The target is the endoribonuclease YbeY from Gammaproteobacteria: MTAAASELERLDLDVQYALEPCPGLPDEARFQRWVLAALDGAGHPGEAALALRLVAEEEGRALNHAWRGKDYPTNVLSFPFEQPPGLDTPLPELGDLVVCAPVVAREAREQGKAEADHWAHLVVHGVLHLLGHDHQNDAEADVMEDLERRVLADLGIADPYRDDEQ

The starting binder is a nanobody, numbered sequentially along its chain: QVQLQESGGGLVQAGGSLRLSCAASGSIPLILIMGWYRQAPGKQRELVAAIRLAGRTIYANSVKGRFTISRDNAANTVYLQMNSLKPEDTAVYYCNVKQPSPGAGTEDYWGQGTQVTVSS

Structure prediction before any mutation:
């Protein structure tokens, strides 16, 4: 078994396209590569399982309102998995990511980014959040952003936090 | 506030089947996980099965292949189909619902429990 095939076997990624087909959406292979890169960058060597659900604005708005109390669609929502009690070994489940594809496209256009690069950033960001990283204070934000930059650089993607990257 | 209404428990012969259901009502903006736990006399409450927002399922090893969890999102109802029942499945079965809590984190809600008794 090759090293690449072994990496894919440790990841159980359920990609759900819960919207009308449109051009420019990443395929499952790209999502798998981005998720694996985030796991490696975060030092998560074991098995991982998660769902990645792509939604349109109506579902995105409803979920953001229910989860964060905000009545607008946001780019990515992370729903971390809490281990149920009474298990001998923790489950490999990380949780669920929901990405609002129209928001991703709009943000990439507004920021002068390649849409694929913005997708990669938001997926990496969401995975790090599921792994317990946060950015609610300056120290946490610095750590998470530095990790994101490193992961994206390994994927060949420009630093998303630079003002001069138009 | 979430109210949980469980049904479907009872007495059944070994090898038989039962179907449990649990309907959630009340203030339900989002249900992250729905599931079933069980507690036999003298034992700790244990996970039986759970189903997540995106539809992924989790089963205890002791029930894999015999029990099936499913979810009707429109009705906010979770089902547990229990086939090939064994005397060791005898327990009180509790419905569990986890939803977001204002301010951060989650809240658990529990049903009152329904007795399942499997005779040998």

All structures and binding effects described here are computed predictions, not measurements.

## Mutant 1: Leu53

The first replacement is Leu53 to Phe in the binder's CDR2 loop, where leucine rests against target Phe79. The mutant ranks better and becomes the current lead. Phe53 keeps that contact and adds target Leu63, Asp96 and Val98, so the larger ring probably fills this mostly hydrophobic patch more completely.

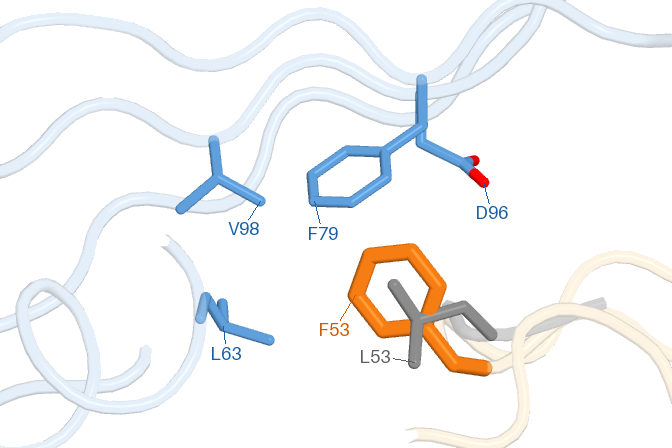
Leu53 to Phe, with the old side chain gray, the new one orange, and target Leu63, Phe79, Asp96 and Val98 blue. Each close-up shows one of several predicted models, with close polar atoms joined by dashes; the text counts only contacts that most of the models share.

## Mutant 2: Gly103

Gly103 to Leu changes a CDR3 residue with no lasting target contact. Predicted binding is about the same, and the lead keeps glycine. Leucine finds no partner either, so its hydrophobic surface presumably goes unused.

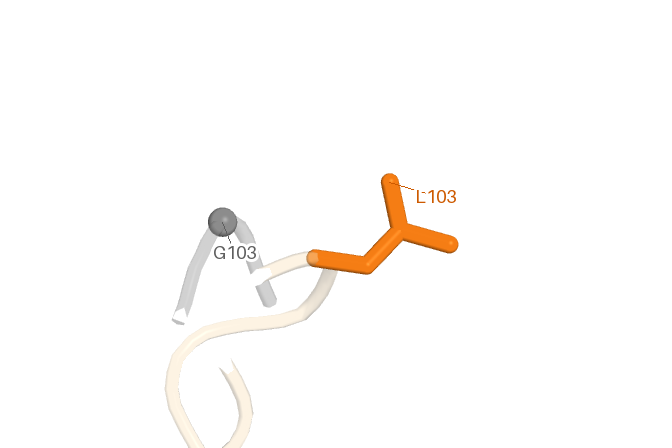
Gly103 to Leu, with no target residue near enough to draw.

## Mutant 3: Ala54, Thr57, Pro100

This mutant combines Ala54 to Gly and Thr57 to Ser in CDR2 with Pro100 to Arg in CDR3. The Ala54 backbone hydrogen-bonds to target Gln16, Thr57 grazes target Glu93, and Pro100 lies against target Trp67.

It ranks far worse. The Gln16 and Trp67 contacts survive, but binder Arg52 loses its hydrogen bond to the target Gly95 backbone, and binder Arg56 leaves target Leu50. Glycine may loosen CDR2, though no single replacement can be blamed.

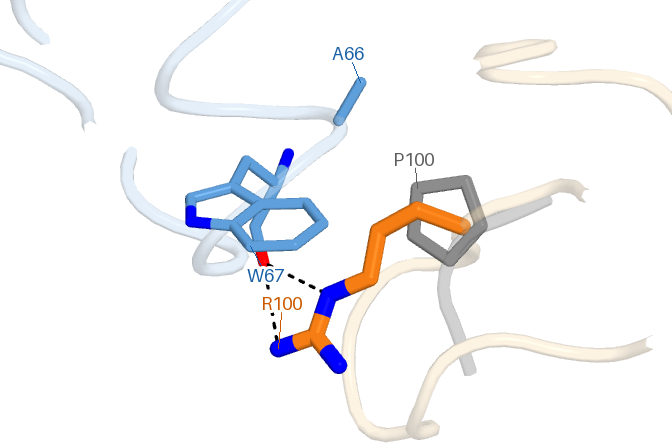
Pro100 to Arg beside target Ala66 and Trp67.

## Mutant 4: Pro29, Thr57, Pro100

Pro29 to Met in CDR1 joins Thr57 to Tyr and Pro100 to Met. The old residues meet target Ala66, Glu93 (lightly) and Trp67, respectively. The set is expected to hurt binding. Met100 still meets Trp67, but Met29 loses Ala66, and binder Leu32 parts from Trp67. Proline's rigidity may help hold CDR1 against this target helix.

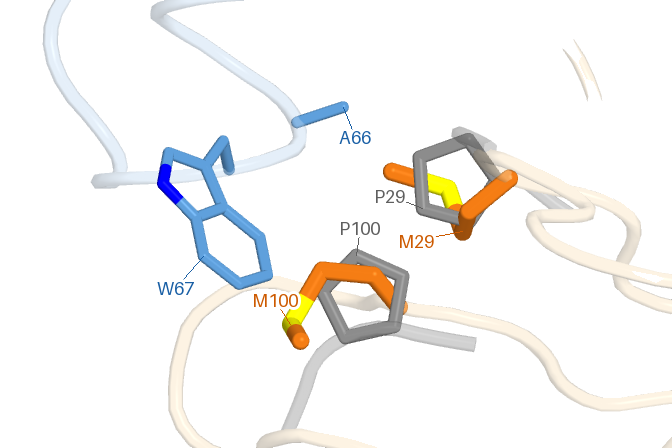
Pro100 to Met and Pro29 to Met near target Ala66 and Trp67.

## Mutant 5: Arg52, Ala54, Arg56

CDR2 receives Arg52 to Leu, Ala54 to Glu and Arg56 to Ser. Arg52 forms salt bridges with target Glu93 and Asp96, Arg56 with target Asp12 and Glu93, and Ala54 bonds to target Gln16.

The combination is predicted to diminish binding sharply, and the binder can no longer be placed reliably. Removing two positive charges and adding a negative one plausibly spoils the match to this acidic surface.

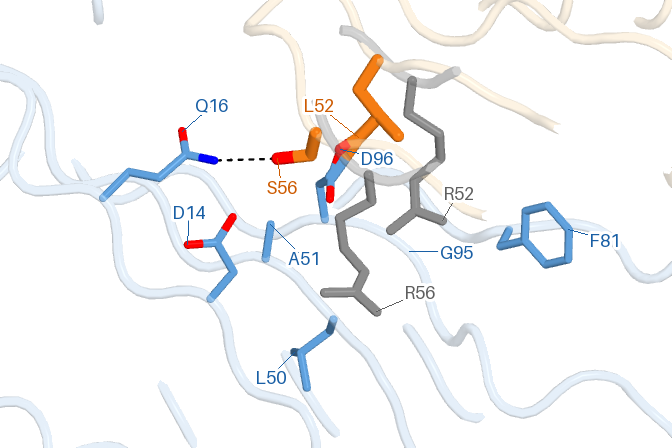
Arg52 to Leu and Arg56 to Ser among target residues including Asp14, Leu50, Phe81 and Asp96.

## Mutant 6: Phe53

Phe53 to His alters the ring seated among target Leu63, Phe79, Asp96 and Val98. This mutant ranks far worse. Histidine holds none of these contacts steadily, suggesting that a smaller, polar ring is a poor substitute for hydrophobic bulk.

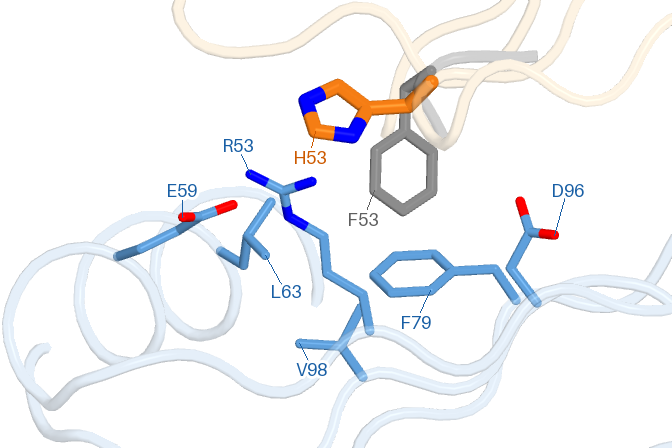
Phe53 to His with target Arg53, Glu59, Leu63, Phe79, Asp96 and Val98.

## Mutant 7: Ala54, Pro102, Thr106

Ala54 to Ser accompanies Pro102 to Gly and Thr106 to Pro in CDR3. Ala54 bonds to target Gln16, Pro102 has no regular partner, and Thr106 brushes target Trp67 and Glu82.

Together they are expected to hurt. The binder shifts, making some new contacts but losing the hydrogen bonds to target Gln16 and Gly95. Moving a proline may reshape CDR3 and displace CDR2, although serine could also contribute.

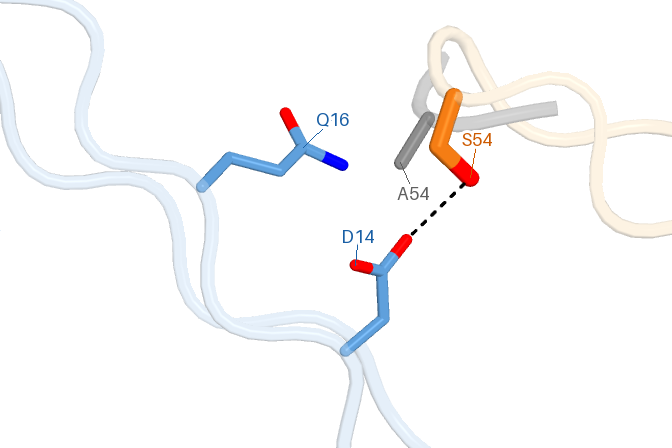
Ala54 to Ser near target Asp14 and Gln16, with the old binder overlaid on the new pose.

## Mutant 8: Arg56

Arg56 to Lys changes a residue that pairs with target Asp12 and Glu93 and lies along Leu50 and Ala51. The ranking hardly moves, and arginine stays. Lysine gives up the Glu93 bridge but keeps the other contacts and adds target Asp14, so either long, positive side chain seems to serve.

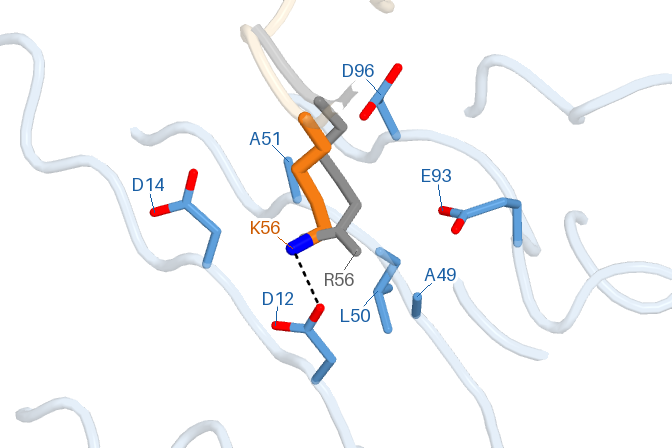
Arg56 to Lys with target residues including Asp12, Asp14, Leu50, Ala51 and Glu93.

## Mutant 9: Pro29, Arg52, Arg56

The replacements are Pro29 to Tyr, Arg52 to His and Arg56 to Tyr. Proline touches target Ala66, while the arginines engage target Asp12, Glu93 and Asp96. This set is expected to hurt greatly, and no dependable binding orientation emerges. As in mutant 5, lost positive charge is a likely cause.

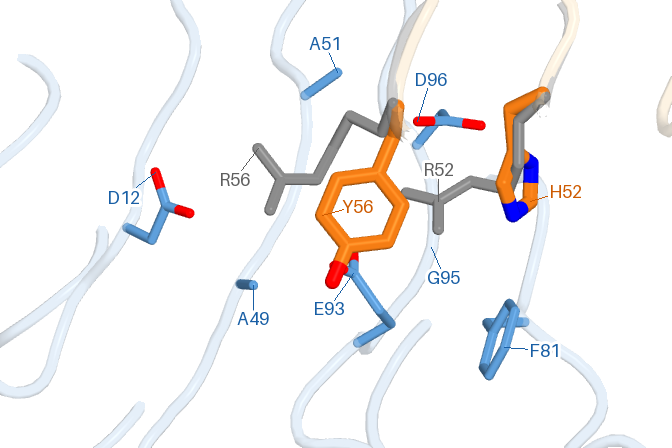
Arg56 to Tyr and Arg52 to His, overlaid on the earlier pose near target Asp12, Phe81, Glu93 and Asp96.

## Mutant 10: Leu32, Pro100, Thr106

Leu32 to Phe in CDR1 comes with Pro100 to Leu and Thr106 to Val. Leu32 contacts target Trp67 and Phe79, Pro100 contacts Trp67, and Thr106 skims Trp67 and Glu82.

The mutant ranks worse. Leu100 adds a Phe79 contact, but Phe32 loses Trp67 and Val106 has no steady partner. The larger side chains may compete for limited room.

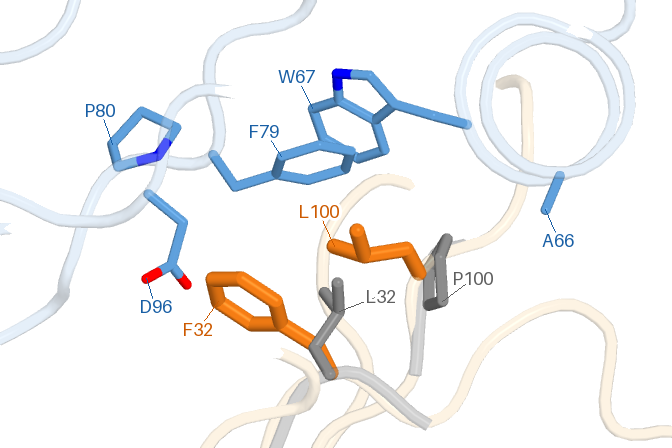
Pro100 to Leu and Leu32 to Phe with target Ala66, Trp67, Phe79, Pro80 and Asp96.

## Mutant 11: Pro100

The current lead still differs from the start only by Phe53. Pro100 to Ala now changes a neighbor of target Trp67 on its own. It is predicted to boost binding and is carried forward.

Alanine keeps the contact, while binder Gly103 and Ala104 gain backbone hydrogen bonds to the Trp67 backbone. Since Arg, Met and Leu appeared here in poorer combinations, the benefit may come from releasing proline's constraint without adding bulk.

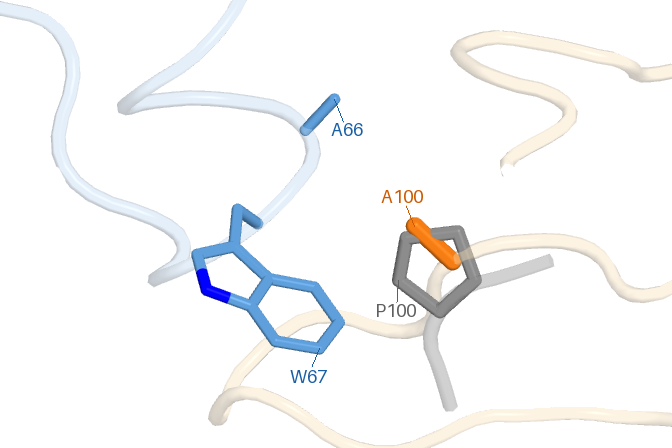
Pro100 to Ala beside target Ala66 and Trp67.

## Mutant 12: Ala54, Gly105

Ala54 to Thr is paired with Gly105 to Arg in CDR3. Alanine's backbone bonds to target Gln16, and glycine grazes target Trp67. The pair ranks better, and both enter the lead.

Thr54 retains the Gln16 bond, touches target Ala51 and hydrogen-bonds to target Asp96. Arg105 remains marginal, and the bond to target Gly95 disappears. Threonine's methyl and hydroxyl plausibly suit this mixed site, but its effect is not isolated.

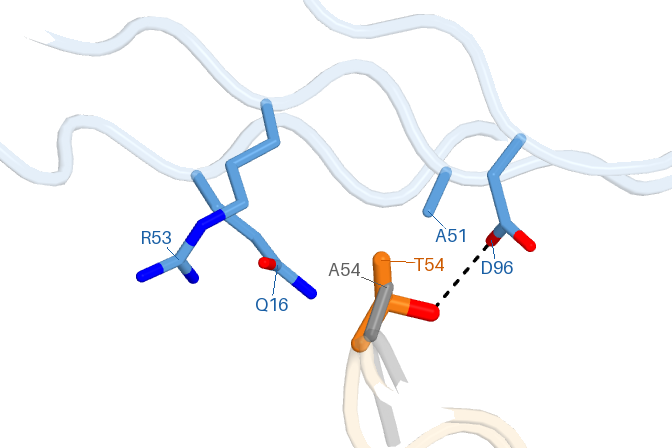
Ala54 to Thr with target Gln16, Ala51, Arg53 and Asp96.

## Mutant 13: Arg52, Phe53, Ser101

This mutant carries Arg52 to His, Phe53 to Tyr and, in CDR3, Ser101 to Trp. Arg52 pairs with target Asp96, Phe53 covers target Phe79, Asp96 and Val98, and Ser101 skims target Ala66 and Trp67.

It ranks far worse. His52 offers Asp96 a hydrogen bond in place of the salt bridge, and Tyr53 trades its old partners for target Glu59 and Leu63. Trp101 stays peripheral. Lost charge and added ring polarity probably both matter.

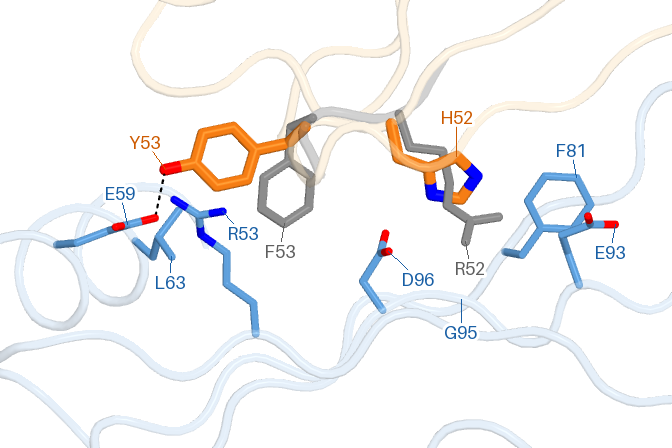
Arg52 to His and Phe53 to Tyr with target residues including Glu59, Leu63, Phe81 and Asp96.

## Mutant 14: Pro102

Pro102 to Gly replaces a residue that now rests on target Gly69. It is expected neither to help nor to hurt, and is not kept. Glycine only brushes target Ala66 and Trp67, so the proline contact appears dispensable.

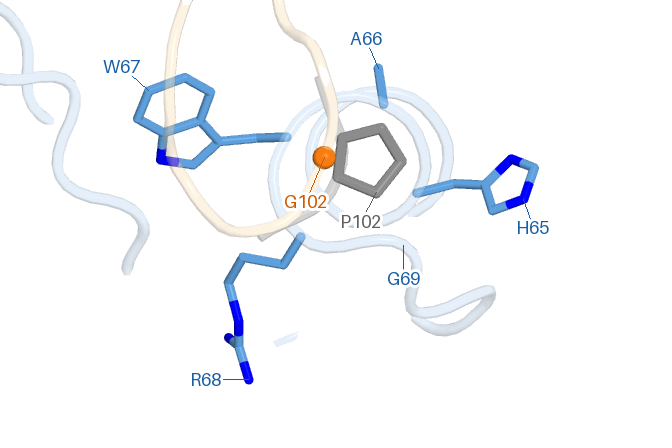
Pro102 to Gly beside target His65 through Gly69.

## Mutant 15: Ile33, Pro102, Ala104

Ile33 to Glu in CDR1 joins Pro102 to Gly and Ala104 to Gly. Ile33 now lacks a steady partner, Pro102 touches target Gly69, and Ala104 leans on target Trp67 and bonds to its backbone. The trio is expected to help and becomes the current lead.

Gly102 bonds to the target Ala66 backbone, Gly104 keeps the Trp67 bond, and Glu33 just reaches target Phe81. Binder Lys98 gains a salt bridge to target Glu82, and binder Arg52 bonds to the target Pro80 backbone. Flexibility may let CDR3 settle closer, but Gly102 alone was neutral, so the gain seems to need at least one companion.

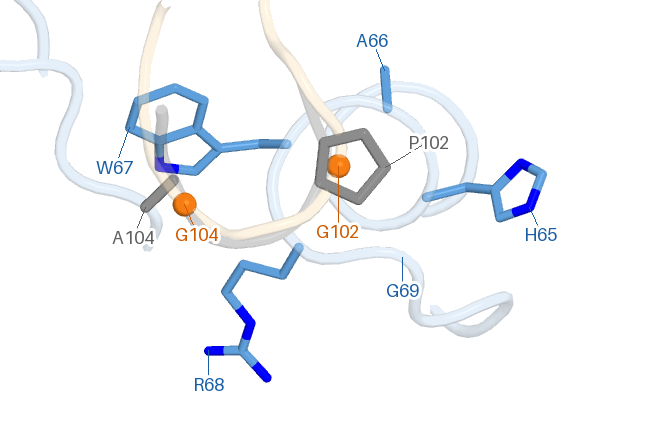
Pro102 to Gly and Ala104 to Gly along target His65 through Gly69.

## Mutant 16: Leu30

Leu30 to Trp enlarges a CDR1 residue touching target Leu63 and Ala66. The mutant ranks about level, so leucine remains. Tryptophan also reaches target Phe79, but binder Gly102 loses its Ala66 bond, and the two effects may cancel.

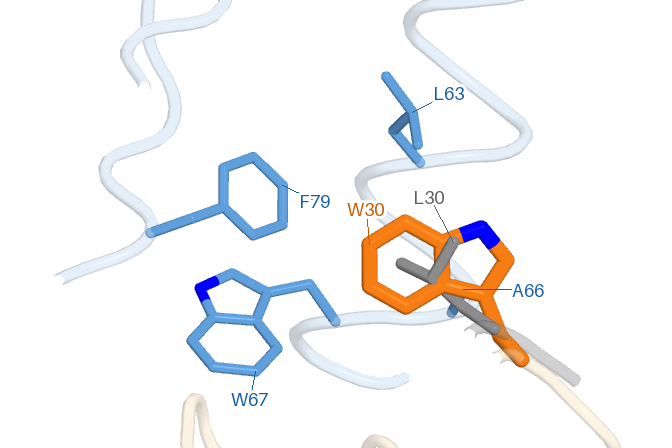
Leu30 to Trp with target Leu63, Ala66, Trp67 and Phe79.

## Mutant 17: Thr54, Thr106

Thr54 to Asp and Thr106 to Asn alter residues that hydrogen-bond to the target, the first to Gln16 and Asp96, the second to Glu82. They are predicted to diminish binding greatly.

Asn106 keeps its bond, but Asp54 loses both of its own and sits near target Asp14. Repulsion between the two negative charges is the likeliest explanation.

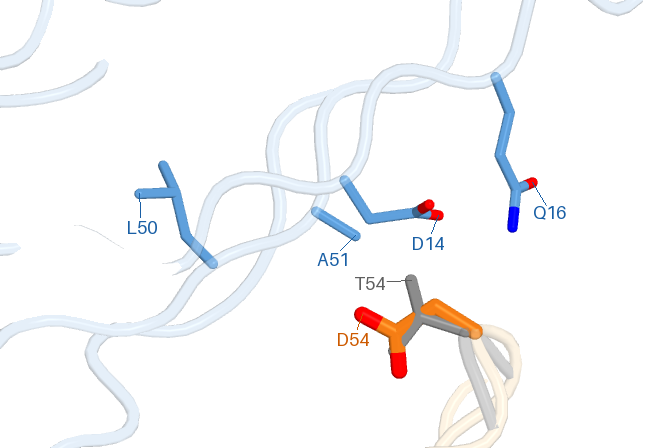
Thr54 to Asp near target Asp14, Gln16, Leu50 and Ala51, with the old binder overlaid on the new pose.

## Mutant 18: Glu33, Gly104

Glu33 to Val and Gly104 to Trp change a light contact with target Phe81 and a backbone partner of target Trp67. The pair ranks worse and is set aside.

Trp104 keeps the backbone bond and adds contact with target Trp67 and Arg68, while Val33 finds no partner. Binder Arg52 loses its bond to target Pro80. Glu33 may help orient that arginine, but the contacts do not settle the cause.

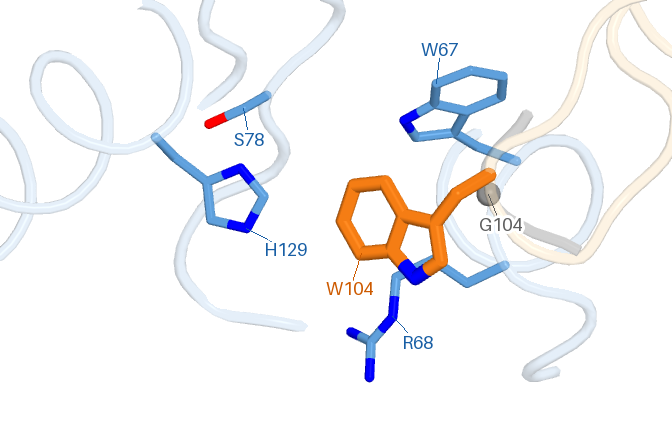
Gly104 to Trp with target Trp67, Arg68, Ser78 and His129.

## The resulting design

Mutant 15 is the best overall and ranks far better than the start. It carries Ile33 to Glu, Leu53 to Phe, Ala54 to Thr, Pro100 to Ala, Pro102 to Gly, Ala104 to Gly and Gly105 to Arg.

Its sequence is: QVQLQESGGGLVQAGGSLRLSCAASGSIPLILEMGWYRQAPGKQRELVAAIRFTGRTIYANSVKGRFTISRDNAANTVYLQMNSLKPEDTAVYYCNVKQASGGGRTEDYWGQGTQVTVSS

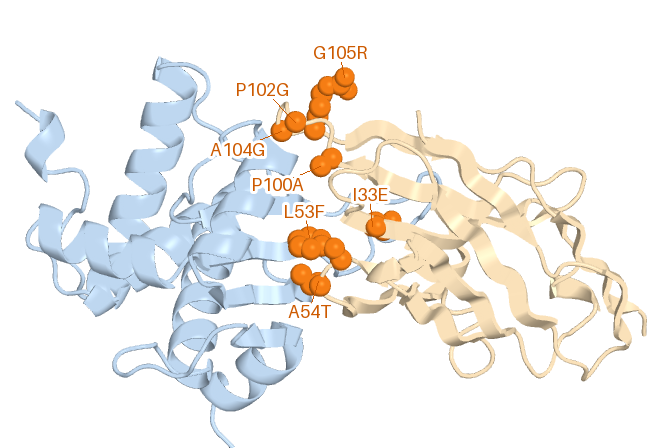
The final complex, with the target pale blue, the binder pale orange and side chains that differ from the start as orange spheres.

The predictions favor a CDR2 that answers YbeY's acidic surface, with Arg at binder position 52 and Arg or Lys at 56. They prefer Phe at 53 for the hydrophobic patch around target Phe79, and Thr fits at 54. Binder Leu30 and Leu32 supply hydrophobic contact with the target helix. In CDR3, a small Ala100 is favored, glycines at 102 and 104 bond to the backbone of target Ala66 and Trp67, and binder Lys98 and Thr106 engage target Glu82.

The predictions argue against a polar ring at binder position 53. On the less direct evidence of combined replacements, they also disfavor removing CDR2's positive charges, placing an acid at 54, or adding bulk at 100.